Q: The target is the Activator of Hsp90 ATPase-like protein from Chitinophaga: MEGLDEPFMLKFEYKEKPHILEVRPWIQQYKISYKVTVEECEITFEEDEEGQLRAIGDKHVHAGHTVDPQLLQDIARRIQETVNGQ

The starting antibody Fv, numbered sequentially along each chain, is: VH: QVQLVESGGGVVRPGRSLRLSCAASGFTSISNLGNWVRQAPGKGLEWVAYINYDGSDKYYRDSVKGRFTISRDDSKNTLYLQMNSLRTEDTAVYYCARRLIKRTRGGRIIGVKEVWGLGTTVTVSS VL: DIVMTQSPLSLSVTPGEPASISCRSSQSLVLSNGYNALDWYLQKPGHSPQLLIYLASNRYSGVPDRFSGSGSGTEYTLKISRVEAEDVGVYYCMQAYSNRNTFGQGTKLEIK

Modelled complex:
């Protein structure tokens, strides 16, 4: 598993707000997940059956705060592009 | 050729402790999974404990949780099971197993390498 | 925990004939990435378990091609196309879907 678990950074703007996020790959037997702290919530992304990354779980909440689902979709896309070598 | 050798088994009274070791030779200290699996006399295989490739996750069957601790020392290629507060129902042959999941750079699984030890016997009796 | 149920628990086979062993899980073993996280093992008399099939259908290195695995979701099958004397032992399915791995009860295969 050489390098597959190495963290990487995402730097981007979303709704005119800059984001700098560390993505931490996490390998569990037969699958790889990606963990990101977004607005103090730990969010886990996993590939679905079509190969698309999605935030897993029904709610992404910290102290009553819910992360914008569209932001999560944008993060998932950027992780996918990075892992696939874009 | 990879070999796993378990040690540390024996005969003990209930409430005592044993520490099992599982030393690997020929298997480099790389990201691999560790398991302890036991088999009571005349019974089937029973998973006991799991440790992830970097030691970050540890899981236990409910009947041993709080009493057993799995650990790894990759510099010695050794997997451990610390068994405290032993009970008669812990009597079994204890096997260690290590697994490497081979992946491409993109993470796609292309193979598995898995090795089991010969087992070490733990007998807990009054 | 995920319960693994094998059937039959005992199987007596005439040499050269096929054998089939079923494994059912209490929940789907399909990972989010599409893999079927189900492995098959053989424990020959007096020996440690050995991996036969991983991810439902992939033969482990050195396993004869008379062994094949299939299935998805909650239903999995191990087939031996022509049973040989050295195939005697106890066969186990094991789920690798969760890190709390669990085994089926085992299926003892004997030669008739």
């Amino acid at each position: 598993m050489e390098g597959l678990d190495e963290p990487f950074m995402l730097k981007f703007e979303y709704k005119e707000k800059p984001h700098i996020l560390e993505v931490r790959p996490w390998i569990q037997q037969y699958k790889i997940s990606y963990k990101v702290t977004v607005e103090e919530c730990e969010i886990t992304f996993e590939e679905d059956e079509e190969g698309q990354l999605r935030a897993i779980g029904d709610k992404h909440v910290h102290a009553g705060h819910t992360v914008d689902p569209q932001l999560l979709q944008d993060i998932a896309r950027r992780i996918q592009e990075t892992v696939n070598g874009q | 050729q990879v070999q796993l050798v378990e040690s540390g088994g024996g005969v003990v009274r209930p409430g005592r402790s044993l520490r099992l070791s599982c030393a690997a030779s020929g298997f480099t200290s790389i990201s691999n999974l560790g398991n302890w699996v036991r088999q009571a006399p005349g019974k089937g295989l029973e998973w006991v404990a799991y440790i992830n490739y970097d030691g970050s996750d540890k899981y236990y069957r409910d009947s041993v949780k709080g009493r057993f601790t799995i650990s790894r020392d990759d510099s010695k290629n050794t997997l451990y099971l610390q068994m405290n507060s032993l009970r008669t129902e812990d009597t079994a042959v204890y096997y260690c197993a290590r697994r490497l999941i081979k992946r491409t750079r993109g993470g796609r699984i292309i193979g598995v390498k898995e090795v089991w030890g010969l087992g070490t016997t733990v007998t807990v009796s009054s | 925990d995920i319960v693994m149920t094998q059937s039959p628990l005992s199987l007596s086979v005439t040499p050269g004939e096929p054998a089939s062993i079923s494994c059912r899980s209490s929940q789907s073993l399909v990972l989010s990435n599409g893999y079927n996280a189900l492995d098959w093992y053989l424990q020959k008399p007096g020996h440690s378990p050995q991996l036969l099939i991983y991810l439902a259908s992939n033969r482990y290195s050195g396993v004869p091609d008379r062994f094949s695995g299939s299935g998805s979701g909650t239903e999995y099958t191990l087939k031996i196309s022509r049973v040989e004397a050295e195939d005697v032992g106890v066969y186990y399915c094991m789920q690798a879907y969760s890190n709390r791995n669990t085994f089926g009860q085992g299926t003892k295969l004997e030669i008739k």

A: Every structure and binding effect discussed here is a computational prediction, not a measurement.

Q: Does VL S32Y/A37P give this binder better affinity for the target than the starting design has?

A: No, predicted affinity is about equal. In CDR-L1, Ser32 hydrogen-bonds to target Glu46 and the Glu47 backbone. Tyr32 trades those bonds for packing against target Glu46 and Ile56, while Pro37 rests on target Tyr30, which Ala37 only grazes. VL Asn101 loses its bond to target Gln29. Gains and losses may cancel, and the starting design remains the current lead.

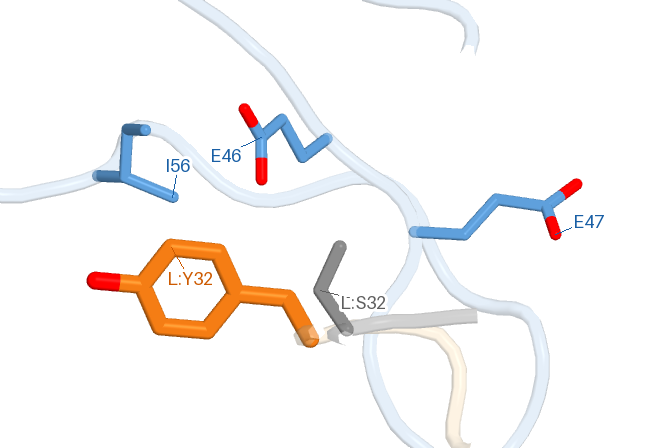
VL S32Y beside target Glu46, Glu47 and Ile56, with the old side chain gray, the new one orange and target residues blue. Each close-up shows one of several predicted models, with close polar atoms joined by dashes; the description keeps to bonds found in a majority of the models.

Q: Does the VH S31R/D54N variant weaken or strengthen the association?

A: It is predicted to do neither. In CDR-H1, Ser31 only brushes target Met1, whereas Arg31 forms a salt bridge with target Asp5. In CDR-H2, Asn54 just reaches target Trp26, where Asp54 has no steady contact. Other contacts appear, but VH Leu33 leaves target Gln29, perhaps offsetting them. Neither swap is kept.

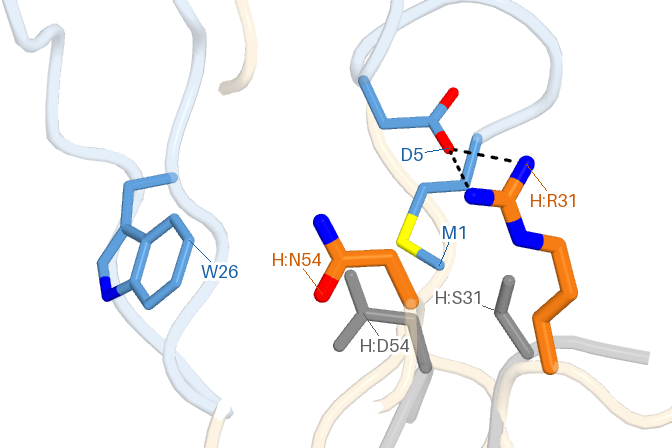
VH S31R/D54N with target Met1, Asp5 and Trp26.

Q: Does binding get worse or better with VH Y50W plus VL A37R?

A: Worse, the prediction says. Tyr50 in CDR-H2 lies against target Gln29, and VL Ala37 sits at the edge of target Tyr30. Both replacements are larger and could crowd this target loop, but the variant cannot be placed reliably, so that is only an inference.

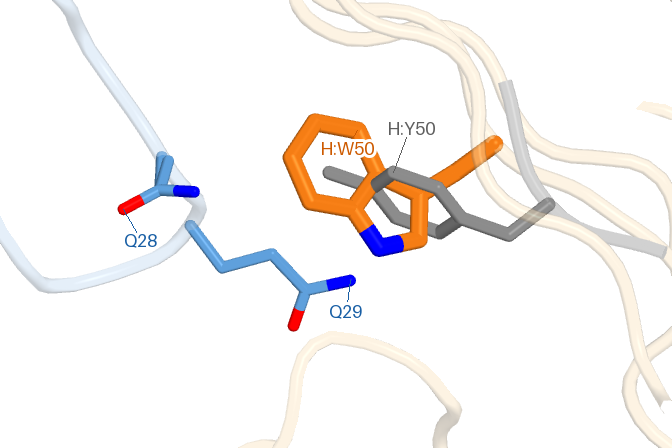
VH Y50W with target Gln28 and Gln29.

Q: Does VH Y50F/I109Y give better affinity than the current lead has?

A: No, computed affinity is about the same. Lacking the hydroxyl, Phe50 packs against target Gln28 instead of Gln29. In CDR-H3, Tyr109 keeps the contact Ile109 makes with target Tyr30 and adds a hydrogen bond to its backbone. The binder shifts, with VH Arg105 reaching target Val83 and VH Leu33 leaving target Gln29, so the interface seems rearranged without net benefit.

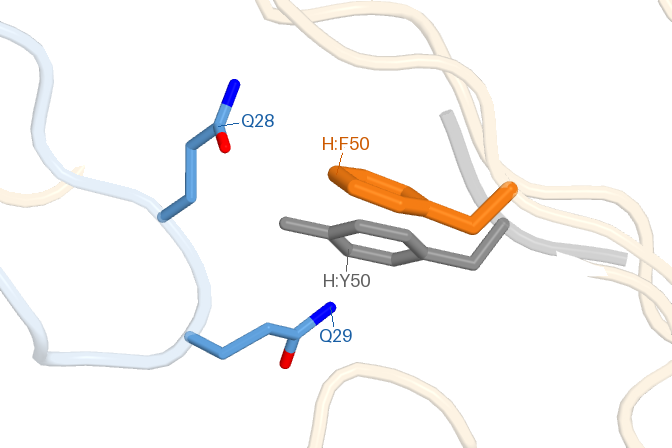
VH Y50F with target Gln28 and Gln29, the old binder laid onto the new pose.

Q: Does VL A96N/N99Y weaken or strengthen the association?

A: It is predicted to weaken it greatly. In CDR-L3, Ala96 fits against target Tyr30 and Asn99 hydrogen-bonds to target Gln29. No dependable pose emerges for the variant. Asparagine may be too large or polar for the first site, and tyrosine may not reproduce the amide's bond at the second.

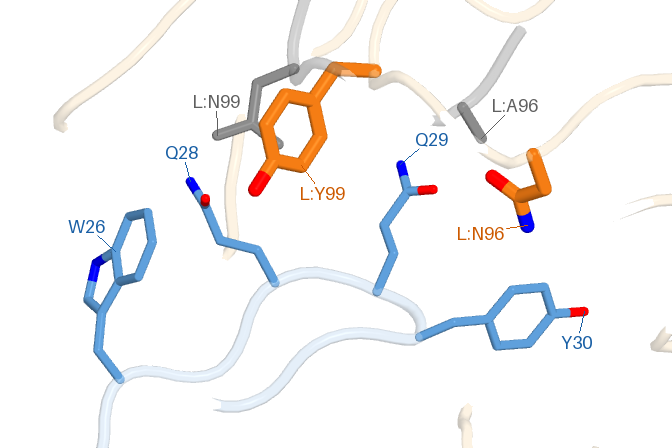
VL A96N/N99Y with target Trp26, Gln28, Gln29 and Tyr30.

Q: Is binding worse or better with VH R103S plus VL D39V?

A: It is expected to be worse. Arg103 in CDR-H3 lies along target Leu4 and bonds to the Gln29 backbone, while Asp39 in CDR-L1 hydrogen-bonds to target Tyr30. The new contacts are uncertain, but serine lacks arginine's reach and valine's side chain cannot hydrogen-bond, so either could be responsible.

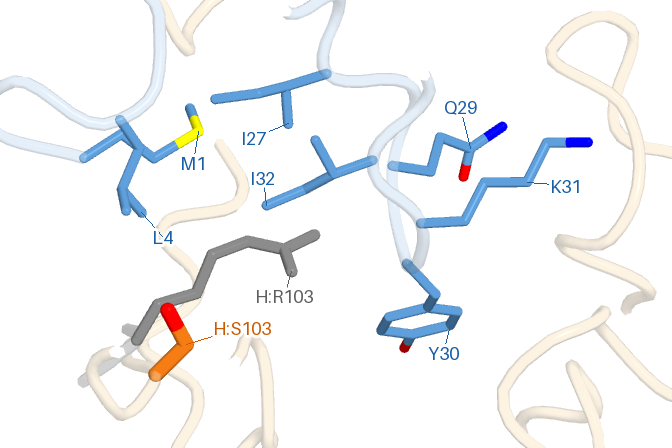
VH R103S laid onto the earlier design's pose, with target residues including Leu4, Gln29 and Tyr30.

Q: Does VH S31R plus VL D39P improve affinity over the current lead?

A: No, predicted affinity is poorer, and the binder's placement is unclear. Proline removes the VL carboxylate that bonds to target Tyr30 and constrains the backbone. VH Arg31, replacing the serine near target Met1, is tolerated alongside VH D54N, which makes the proline the likelier cause.

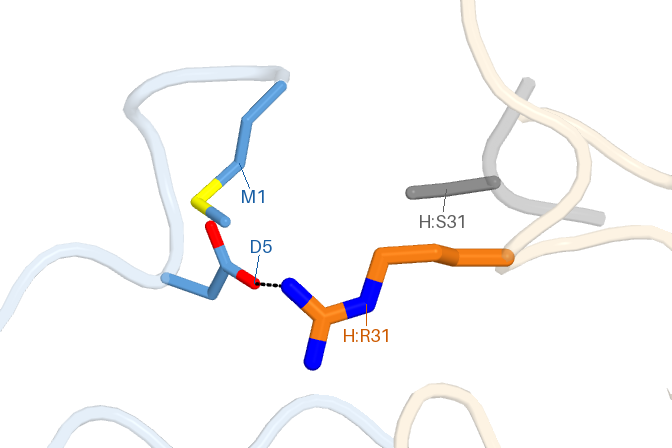
VH S31R with target Met1 and Asp5.

Q: Does VH R103Y plus VL L55H weaken or strengthen the association?

A: It weakens the modelled association sharply. A rigid tyrosine may fail to reach the target Gln29 backbone as VH Arg103 does. In CDR-L2, histidine puts a more polar ring where Leu55 presses on target Tyr30. Without a trustworthy structure, both explanations stay tentative.

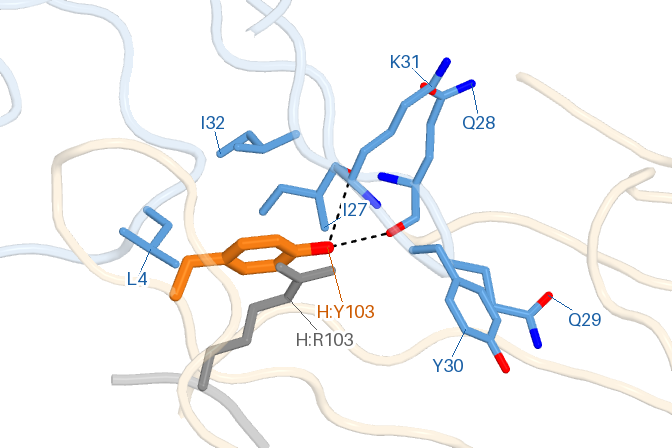
VH R103Y with target residues including Leu4, Gln29 and Ile32.

Q: Does binding get worse or better with VL A37I/D39F?

A: Worse, by prediction. Ala37 and Asp39 both border target Tyr30, and the swaps add hydrophobic bulk while removing the aspartate's hydrogen bond. The variant has no convincing pose, though crowding is plausible. Valine, proline and phenylalanine at VL 39 all accompany losses, each with a second swap present.

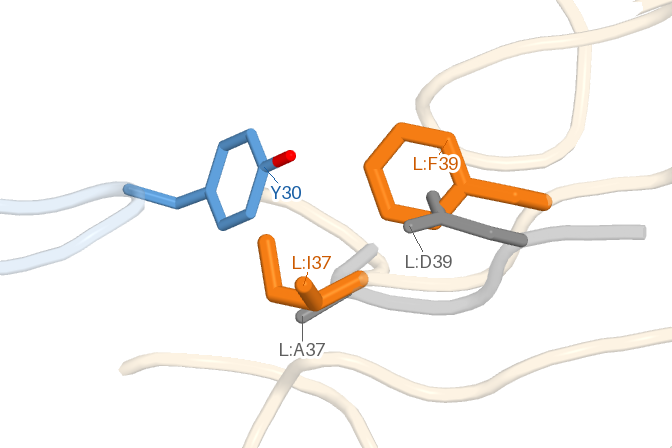
VL A37I/D39F with target Tyr30.

Q: Does VH I30T plus VL S32F give better affinity than the current lead has?

A: Yes, better predicted affinity, and this variant becomes the current lead. VL Phe32 replaces serine's hydrogen bonds with broad packing across target Glu46, Glu47, Asp48, Arg54 and Ile56. Even charged side chains have carbon stretches on which a ring can rest. VH 30, in CDR-H1, has no steady contact before or after. The ring is the visible explanation, but it is not tested alone, and the similar tyrosine brings no gain when paired with VL A37P.

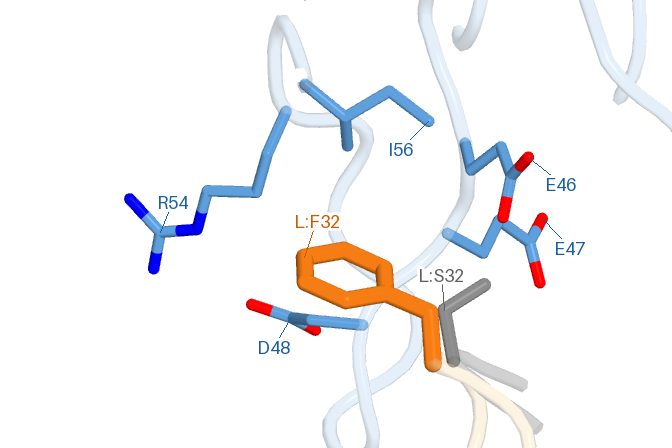
VL S32F with target Glu46, Glu47, Asp48, Arg54 and Ile56.

Q: Does VH T104D/G106R weaken or strengthen the association?

A: It strengthens the predicted association, and both CDR-H3 swaps carry forward. Thr104 skims target Met1 and Leu4, and Asp104 skims only Leu4. Arg106, like the glycine before it, makes only glancing contacts, including target Val83 and Asn84. These contacts do not explain the gain.

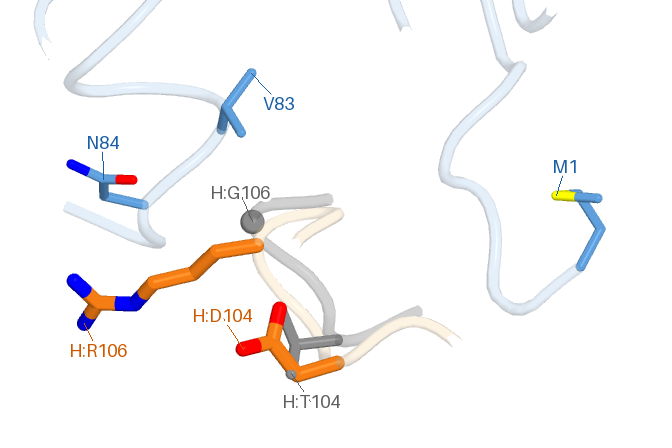
VH T104D/G106R with target Met1, Val83 and Asn84.

Q: Is binding worse or better with VH T30Y/S31I?

A: Most likely neither, according to the prediction. VH Tyr30 hydrogen-bonds to target Asp5, where threonine has no steady partner, and VH Ile31 turns serine's faint contact into packing on target Met1 and Asp5. However, VH Tyr53 loses its own bond to that aspartate, so one donor may simply replace another. The current lead stands.

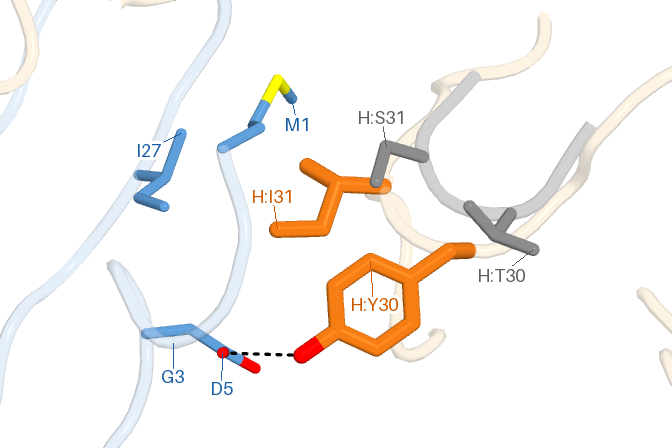
VH T30Y/S31I with target Met1, Gly3, Asp5 and Ile27.

Q: Does VH R103K plus VL L31I give better affinity?

A: No, computed affinity is far poorer. VH Arg103 touches target Leu4 and Ile32 and bonds to the Gln29 backbone, while Leu31 in CDR-L1 leans on target Tyr30. The variant's contacts cannot be assigned reliably. Lysine keeps the charge but lacks the flat guanidinium group, and isoleucine branches closer to the backbone, so exact shape probably matters at one or both sites.

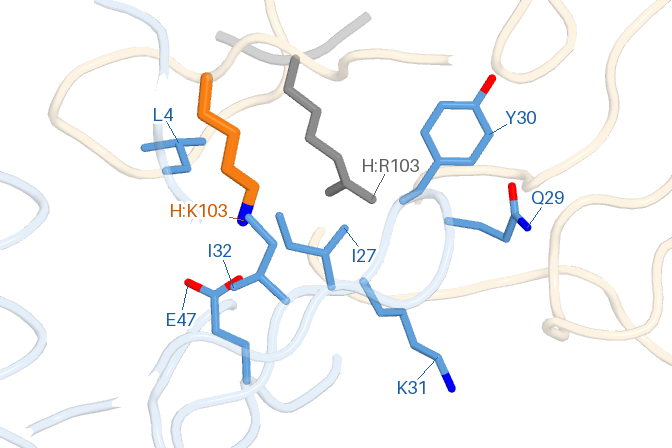
VH R103K with target residues including Leu4, Gln29 and Ile32.

Q: Does VH R99G plus VL N33F weaken or strengthen the association?

A: It is expected to weaken it severely. Arg99 in CDR-H3 hydrogen-bonds to target Tyr30, and Asn33 in CDR-L1 lightly contacts target Tyr30 and Glu47 through Glu49. Neither replacement holds a steady contact. VL Phe32 also loses target Arg54, and VL Asn99 its bond to target Gln29, suggesting that the disruption spreads.

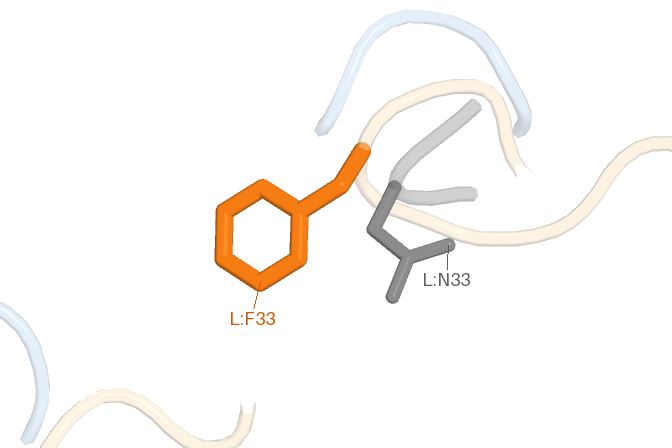
VL N33F, the old binder laid onto the new pose, with no target residue near enough to draw.

Q: Does binding get worse or better with VH R99M plus VL L31F?

A: Better, in the prediction, making this the current lead. VH Met99 packs against target Tyr30 in place of arginine's hydrogen bond. VL Phe31 keeps leucine's contact with that tyrosine and extends to target Lys31. VH Tyr50 also gains packing and a backbone bond at target Gln29, and VH Asp57 moves its packing from target Trp26 to Gln28. A snugger nonpolar enclosure for target Tyr30 may explain the gain, though neither swap is isolated.

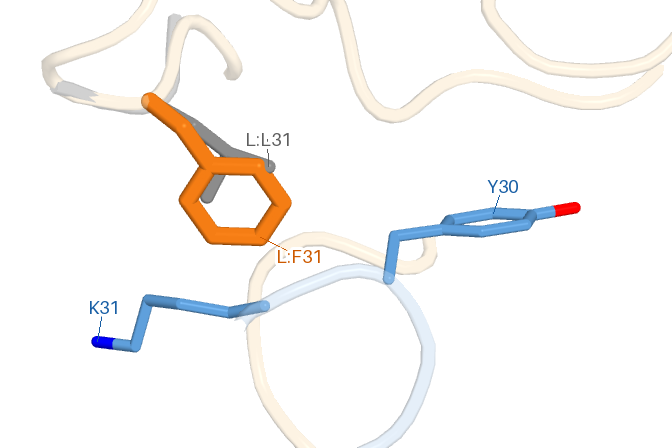
VL L31F with target Tyr30 and Lys31.

Q: Does VH N52Y/I101T give better affinity than the current lead has?

A: No, much poorer predicted affinity. Asn52 in CDR-H2 bonds to the target Ile27 backbone, whereas Tyr52 meets target Trp26 and bonds to Glu46. In CDR-H3, Thr101 keeps isoleucine's contact with target Tyr30 but loses Gln29. The binder shifts, and VH Leu33 and Tyr50 also let go of that glutamine. The new contacts apparently cannot repay the loss of this grip.

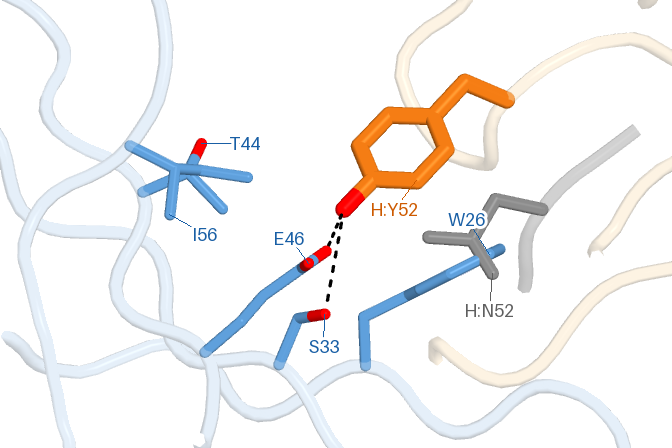
VH N52Y with target residues including Trp26 and Glu46, the old binder laid onto the new pose.

Q: Does VH I101V plus VL F31N weaken or strengthen the association?

A: It weakens the computed association. VH Val101 retains isoleucine's contacts with target Gln29 and Tyr30, but VL Asn31 hardly reaches target Tyr30 and gives up the ring's contact with Lys31. Despite some gains elsewhere, VH Tyr50 releases target Gln29 and VH Asp57 loses its bond to target Gln28. The missing aromatic packing is a plausible cause.

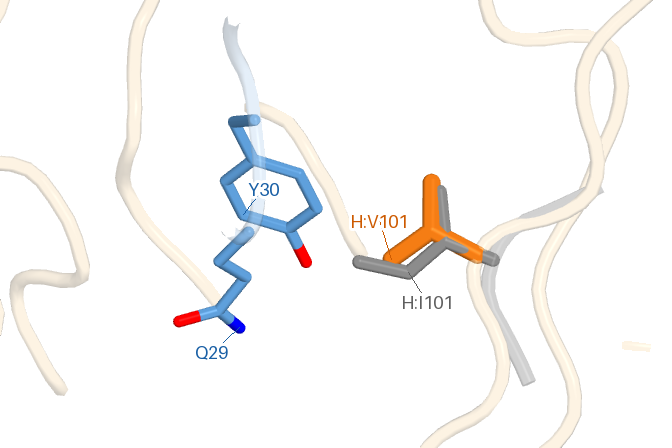
VH I101V with target Gln29 and Tyr30.

Q: Is binding worse or better with VH Y53R/M99V?

A: Neither, as modelled, so the current lead stays. Tyr53 in CDR-H2 covers target Met1, Asp5 and Ile27 and bonds to Asp5, while Arg53 makes a salt bridge to that aspartate instead. The shorter Val99 loses methionine's contact with target Tyr30. VH Tyr50 and Asn52 lose bonds to the target backbone, and VH Arg103 gains one at target Met1. The new polar contacts may compensate for the losses.

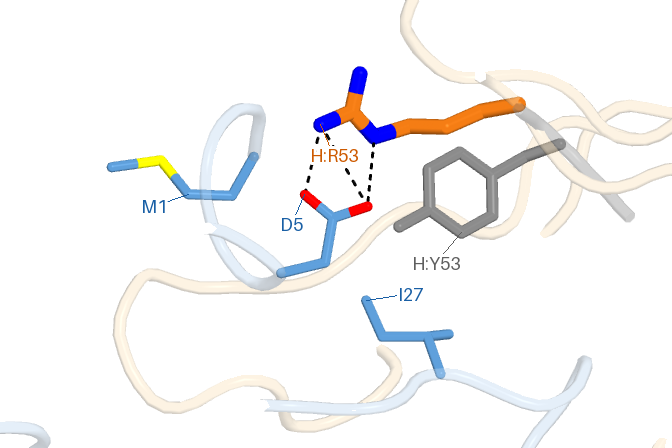
VH Y53R with target Met1, Asp5 and Ile27.

Q: Which design ranks best overall?

A: The one carrying VH I30T/R99M/T104D/G106R and VL L31F/S32F. It is predicted to bind far better than the start, with moderate confidence in the modelled interface.

Its sequence is: VH: QVQLVESGGGVVRPGRSLRLSCAASGFTSTSNLGNWVRQAPGKGLEWVAYINYDGSDKYYRDSVKGRFTISRDDSKNTLYLQMNSLRTEDTAVYYCARMLIKRDRRGRIIGVKEVWGLGTTVTVSS VL: DIVMTQSPLSLSVTPGEPASISCRSSQSLVFFNGYNALDWYLQKPGHSPQLLIYLASNRYSGVPDRFSGSGSGTEYTLKISRVEAEDVGVYYCMQAYSNRNTFGQGTKLEIK

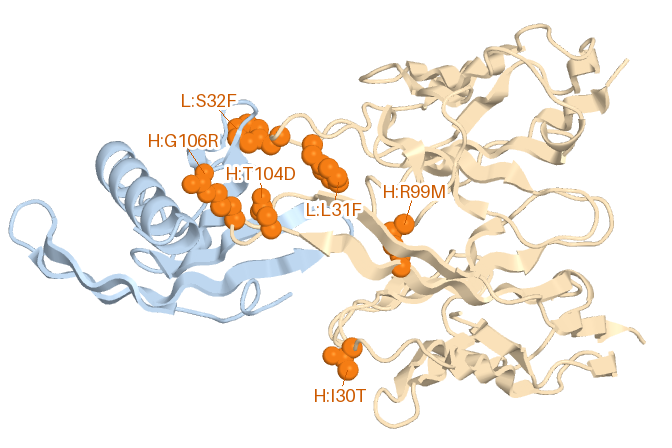
The whole final complex, with the target pale blue, the binder pale orange and side chains that differ from the start as orange spheres.

Q: What does this target want from a binder?

A: The predictions favor a close grip on target Gln29 and Tyr30. The tyrosine is surrounded by nonpolar VH Met99, Ile101 and Ile109 and VL Phe31, Leu55 and Ala96, with VL Asp39 as its hydrogen-bond partner. The glutamine takes packing from VH Leu33 and Tyr50, hydrogen bonds from the amides of VL Asn99 and Asn101, and a bond to its backbone from the long VH Arg103. On the flanks, the favored design has a small amide at VH 52 against the target Ile27 backbone and a phenyl ring at VL 32 across the patch around target Glu46 and Ile56.

Because the swaps come in pairs, the cautions about single positions are inferences. The predictions disfavor replacing VH Arg103, even with lysine, or VL Asp39. They also disfavor adding bulk at VH 50 or 52 or at VL 33, 96 or 99, placing isoleucine or asparagine at VL 31, and cutting VH 99 down to glycine. New bonds to target Asp5 bring no predicted gain in these variants, where other contacts are lost in exchange.